The target is a lipoyl-binding domain-containing protein from Bacteroidota.

Target sequence: MEGNSTQAFKTIIIDNIKYKTTLTKKFMARKVYEPVDYNKVYSFIPGTIRKIFVKEGDRVKQGTNLLELEAMKMVNNIAAPIDGVVDRINVKTGDLVAKSFLLIELK

Starting minibinder sequence: QEEEKREMYKMVIDDVKDDLMYNIEEIFEGDKKKRKKLKKAVKKMIKKYKKNLKKYMKMSPNILEFKMNREFEKLLEEILNQ

Co-folded model of the target and the binder:
């Protein structure tokens, strides 16, 4: 549950209360609509890490292959969604990861 | 196999759809008009991606997610700036 939109949204604190984003007439707990952080690269499916092509400190471009995730007996490339520098690699070859596991952080 | 790859990409598209629909409910809680308008735009976007699946299967699944999220952000911005 993530999204990235520059300042179009307001923070909402969640409970069982209904909320408004920008047109509130009464104060309500603000809900954070958290924009997608494209520097954070997540798994899209549960699987096993097969190969990691990068090291921390590497400069990458949009589309650069970062690692291979094996799922459903297919090898899937995980690529950099934006240009950046590899800040942290949170996995090792052979790791079994769940859907939405944070694989790699760019900066 | 091609059929399994096609089903995986359909799943990726559906997962993004579900996330976007959930986010729409939270963003526009209480603004029924804008919520309905954005939901229609997302449904149209999803139909486009599914109709053109072979094209999008050429990119990595997470890059497809990135592309769809970027398109959603543009749709949202357009509705907020009306």

Every structure and binding outcome here is a computed prediction, and none comes from an assay.

Is the interaction with the target likely to be reinforced by D31P+L76A? Neither the binder's Asp31, in a loop, nor its Leu76, in helix 3, touches the target steadily. No, it is likely undermined. The new residues make no steady contact either, but the binder shifts and its Glu4 leaves the target's Met74. The cause may be indirect, such as a stiffer loop or looser helix packing.

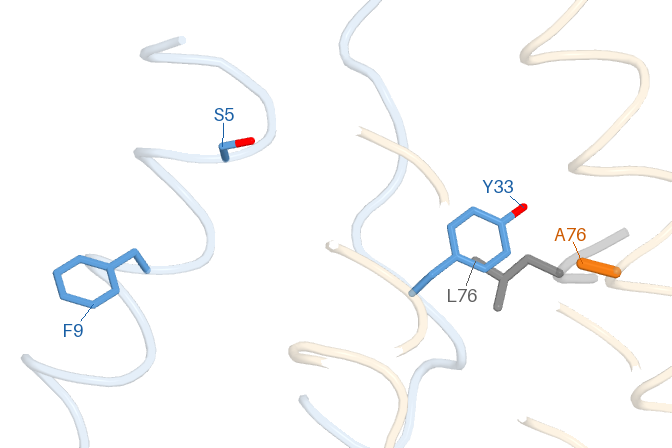
L76A near the target's Phe9 and Tyr33, with the old side chain in gray, the new one in orange and target residues in blue. Here and below, any dashes link polar atoms that lie close in one sampled model; the description keeps to bonds found in a majority of the models.

Is the binder predicted to bind better with M8F+E29Q+P61R? Its Met8, in helix 1, nestles among the target's Phe44, Met72, Met74 and Asn76. Its loop residue Glu29 grazes the target's Lys20, and Pro61, in helix 3, rests on the target's Phe44. No, far worse. No reliable placement of the binder emerges. Larger side chains at 8 and 61 may crowd the target's Phe44, though no single mutation can be blamed.

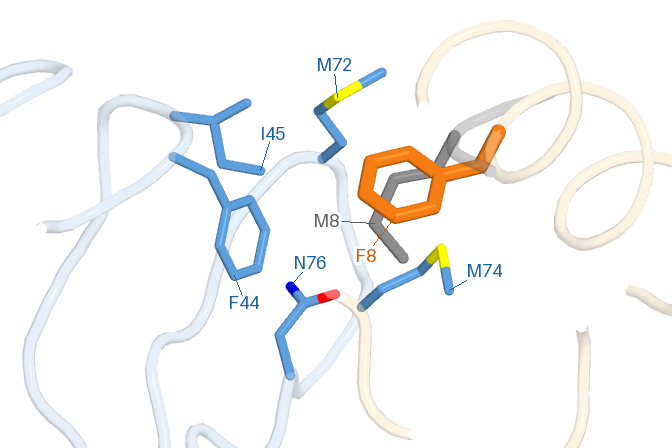
M8F among the target's Phe44, Ile45, Met72, Met74 and Asn76.

What happens to binding when the binder carries M8F+E29M+E65K? Met8 and Glu29 are replaced again, now with Glu65 of helix 3, which brushes the target's Phe44. Binding probably deteriorates sharply, and the arrangement of the complex is again uncertain. The shared M8F is a suspect, since a rigid ring may not fit where flexible methionine does. However, both variants also remove Glu29.

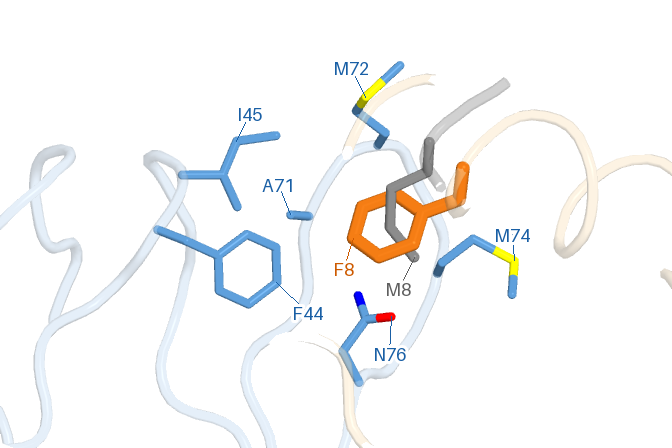
M8F beside the target's Phe44, Ala71, Met72, Met74 and Asn76.

Is the interaction likely to be reinforced by N62I+F72Y? In helix 3, the binder's Asn62 lies against the target's Ile78 and hydrogen-bonds to the backbone of its Ala79, while the binder's Phe72 meets the target's Tyr33. No, it is likely undermined severely, with no dependable binding geometry. An isoleucine side chain cannot supply that hydrogen bond, which may be the reason, although the added hydroxyl at 72 could also matter.

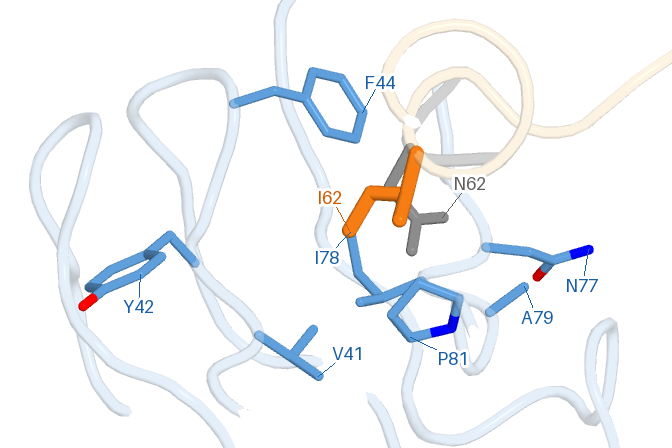
N62I with the target's Phe44, Asn77, Ile78 and Ala79.

Is the binder predicted to bind better with P61A+I63M? Near the start of helix 3, Pro61 contacts the target's Phe44, and Ile63 contacts the target's Ala79 and Pro81. Yes, better, and this variant becomes the best design so far. Both new residues keep the same partners. The binder shifts, and its Ser60 trades a hydrogen bond to the backbone of the target's Asn77 for packing against that residue. Small alanine and unbranched methionine may let the helix settle more comfortably, but their contributions cannot be separated.

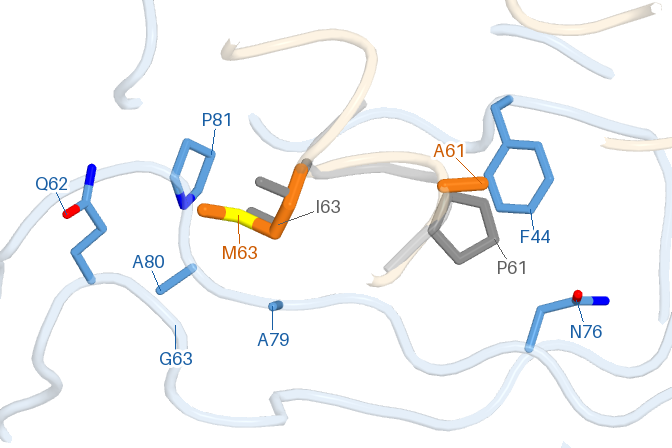
P61A and I63M facing the target's Phe44, Ala79 and Pro81.

What happens to binding with E65R+E73K, two charge reversals in helix 3? The binder's Glu65 skims the target's Phe44, and its Glu73 both hydrogen-bonds to and lies against the target's Tyr38. Binding probably deteriorates. Arg65 contacts the target's Phe44 and forms a salt bridge with the target's Asp15, but Lys73 moves to the target's Tyr33. As the binder shifts, its Asn69 also loses the target's Tyr38. The new salt bridge apparently cannot make up for the weaker hold on that tyrosine.

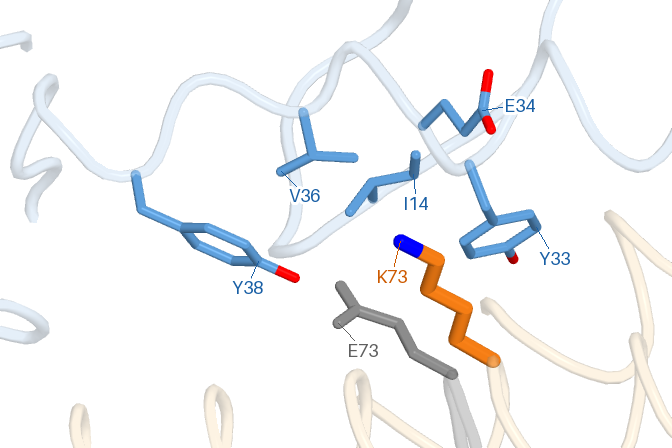
E73K near the target's Tyr33, Val36 and Tyr38.

Is the interaction likely to be reinforced by L80K? The binder's Leu80, near the end of helix 3, has no lasting contact with the target. Yes, it is likely reinforced, and L80K joins the best design so far. The binder repositions, and Lys80 only brushes the target's Val32. Such a light contact does not explain the gain, though a charged side chain may suit this peripheral spot better than a hydrophobic one.

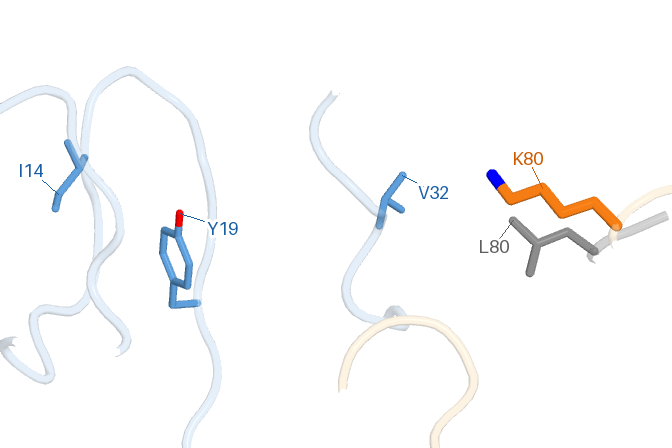
L80K with the target's Ile14, Tyr19 and Val32.

Is the binder predicted to bind better with E26Q+S60P+E71M? Its Glu26, in helix 1, leans on the target's Lys31. Its Ser60, in the loop before helix 3, lightly touches the target's Asn77 and Ala79, and Glu71, within helix 3, has no steady partner on the target. Yes, better, and all three mutations are carried forward. Pro60 now sits firmly against the target's Asn77 and Ala79, Gln26 skims the target's Arg30, Lys31 and Tyr33, and Met71 makes no steady contact. Proline may help by adding nonpolar surface and stiffening the loop, but it is not tested alone.

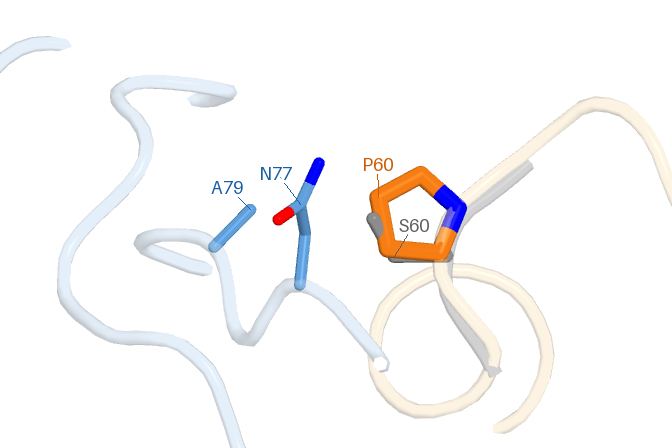
S60P beside the target's Asn77 and Ala79.

What happens to binding when the binder carries I46A? Ile46 belongs to helix 2 and makes no steady contact with the target. Binding probably stays level, and the mutation is not kept. Ala46 is also out of contact, so the interface seems indifferent to this trimming.

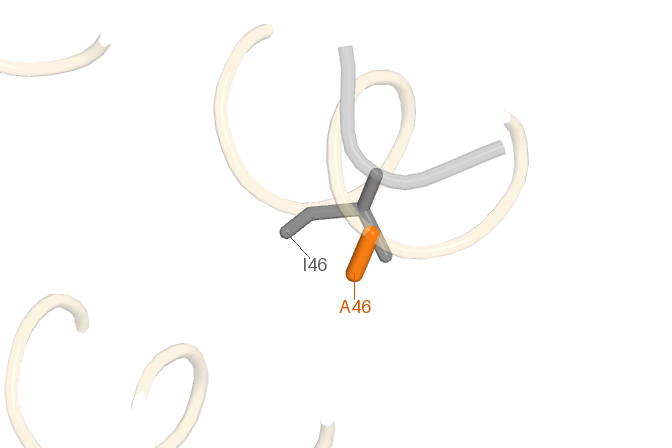
I46A, with no target residue close enough to be drawn.

Is the interaction likely to be reinforced by E73R? This replaces only the binder's Glu73, the hydrogen-bond partner of the target's Tyr38. No, it is likely undermined. Arg73 contacts the target's Pro35 instead. The binder's Asn69 loses the target's Val36 and Tyr38, and its Arg70 loses that tyrosine too. Together with the earlier lysine variant, this suggests that a carboxylate accepting the tyrosine's hydrogen bond holds this stretch of helix in place, as a positive side chain cannot.

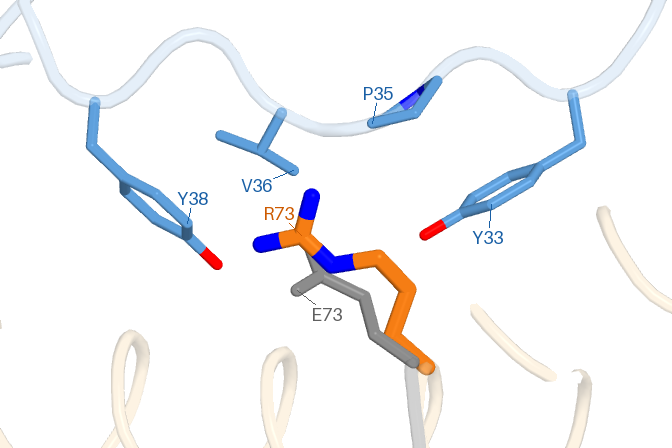
E73R with the target's Tyr33, Pro35, Val36 and Tyr38.

Is the binder predicted to bind better with P60D+A61G? Its Pro60 rests on the target's Asn77 and Ala79, and its Ala61 on the target's Phe44. No, worse. Asp60 keeps only the asparagine contact, Gly61 hardly reaches the phenylalanine, and the binder's Phe66 loses the target's Ile82. The pair removes nonpolar surface and frees the backbone, either of which could loosen the start of helix 3.

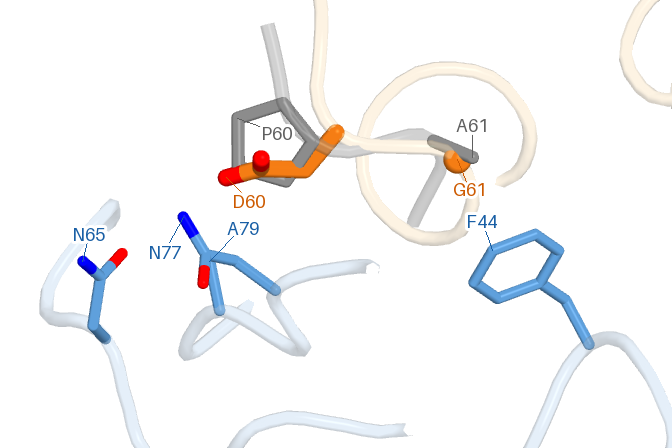
P60D and A61G near the target's Phe44, Asn77 and Ala79.

What happens to binding with N23K+N69Q+F72N? The binder's Asn23, in helix 1, and Phe72, in helix 3, both touch the target's Tyr33, while its Asn69 lies against the target's Val36 and Tyr38. Binding probably deteriorates. Gln69 keeps both partners, but Lys23 only grazes the target's Tyr33 and Val36, and Asn72 has no steady contact. Reduced packing around the target's Tyr33 is a plausible cause, since a small amide is a poor substitute for an aromatic ring.

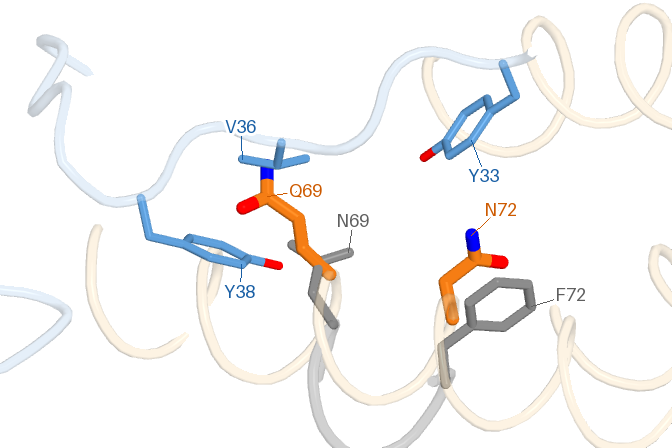
N69Q and F72N facing the target's Tyr33, Val36 and Tyr38.

Is the interaction likely to be reinforced by F66Y? The binder's Phe66, in helix 3, fits against the target's Tyr38, Pro81 and Ile82. No, it is likely left as is, so Phe66 stays. Tyr66 preserves those contacts and adds a hydrogen bond to the target's Gln62. The ring seems to do the work, and the new bond may merely replace one that the hydroxyl would make with water.

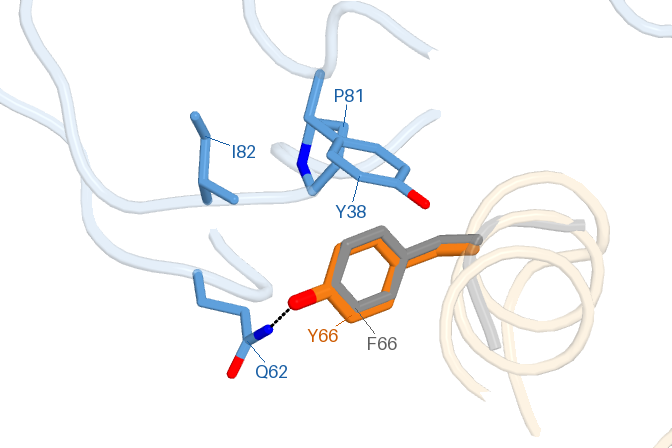
F66Y among the target's Tyr38, Gln62, Pro81 and Ile82.

Is the binder predicted to bind better with A61M? Its Ala61 presents just a methyl group to the target's Phe44. No, far worse. Met61 still touches that ring, but the binder's Met8 loses the target's Phe44 and Asn76, and its Pro60 loses the target's Ala79. The longer side chain probably pushes neighboring contacts apart. A tight space would also fit the earlier result with arginine here, while glycine may leave it underfilled.

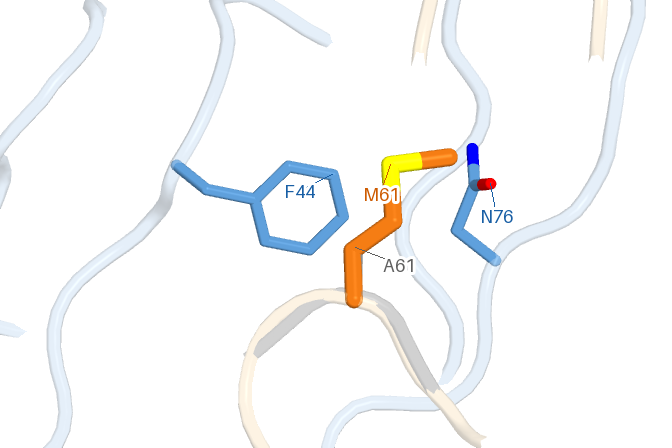
A61M beside the target's Phe44 and Asn76.

What happens to binding when the binder carries N23Y+N62F? Asn23 touches the target's Tyr33, and Asn62 lies on the target's Ile78 while hydrogen-bonding to the backbone of the target's Ala79. Binding probably deteriorates sharply, and the binder cannot be placed with confidence. Like isoleucine, phenylalanine at 62 has no side-chain group to bond with that backbone. This points to a need for asparagine's amide, although both replacements come with another mutation.

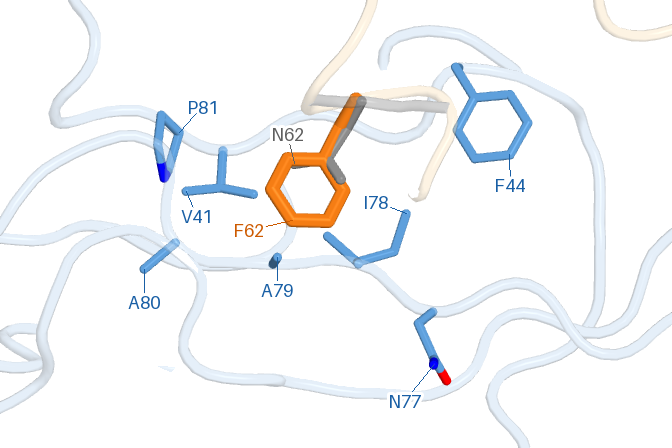
N62F, with the variant laid onto the earlier design's pose, near the target's Phe44, Ile78 and Ala79.

Is the interaction likely to be reinforced by Q1S+G30D? The binder's terminal Gln1 hydrogen-bonds to the backbone of the target's Lys73, and its loop residue Gly30 has no steady target contact. No, it is likely left as is, and neither mutation is kept. Ser1 gives up the bond and just brushes the target's Met74, while Asp30 stays out of contact. A bond from a mobile chain end probably contributes little.

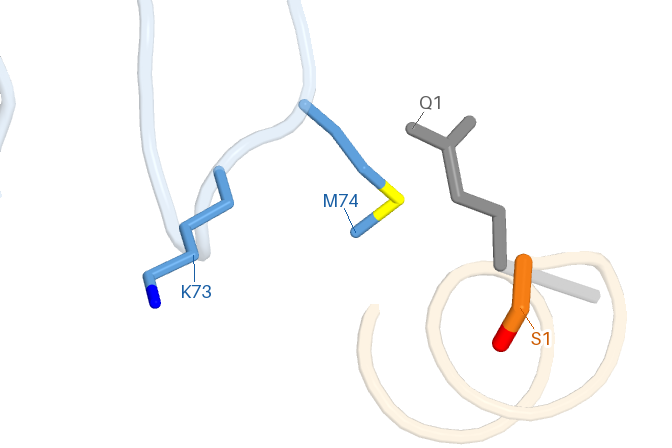
Q1S near the target's Lys73 and Met74.

The best design overall carries E26Q+S60P+P61A+I63M+E71M+L80K. It is predicted to bind far better than the starting design, with a confidently modelled interface.

Final sequence: QEEEKREMYKMVIDDVKDDLMYNIEQIFEGDKKKRKKLKKAVKKMIKKYKKNLKKYMKMPANMLEFKMNRMFEKLLEEIKNQ

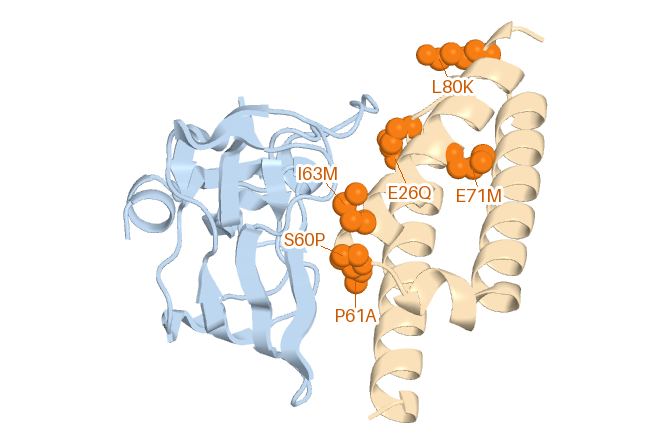
The whole final complex, with the target in pale blue, the binder in pale orange and the side chains that differ from the start as orange spheres.

What does this target want from a binder? The predictions favor a close fit around the target's Phe44 and its stretch from Asn77 to Ile82. On the binder, that means proline at 60, small alanine at 61, asparagine at 62 to bond with the target's backbone, methionine at 63 and an aromatic ring at 66, either phenylalanine or tyrosine. From helix 1, flexible Met8 fills the space beside the target's Phe44, Met72 and Met74. The binder's Asp15 and Asp19 form salt bridges with the target's Lys99 and Lys26, respectively, though neither is tested by mutation.

Farther along helix 3, the predictions favor glutamate at 73 for the target's Tyr38, phenylalanine at 72 for the target's Tyr33, and lysine over leucine at 80. They most clearly disfavor a long side chain at 61 and a positive charge at 73. With less certainty, because other mutations come along, they also disfavor a ring at 8, a hydrophobic residue at 62, and aspartate at 60 paired with glycine at 61. Preserving the existing packing appears to count for more here than adding a hydrogen bond or salt bridge.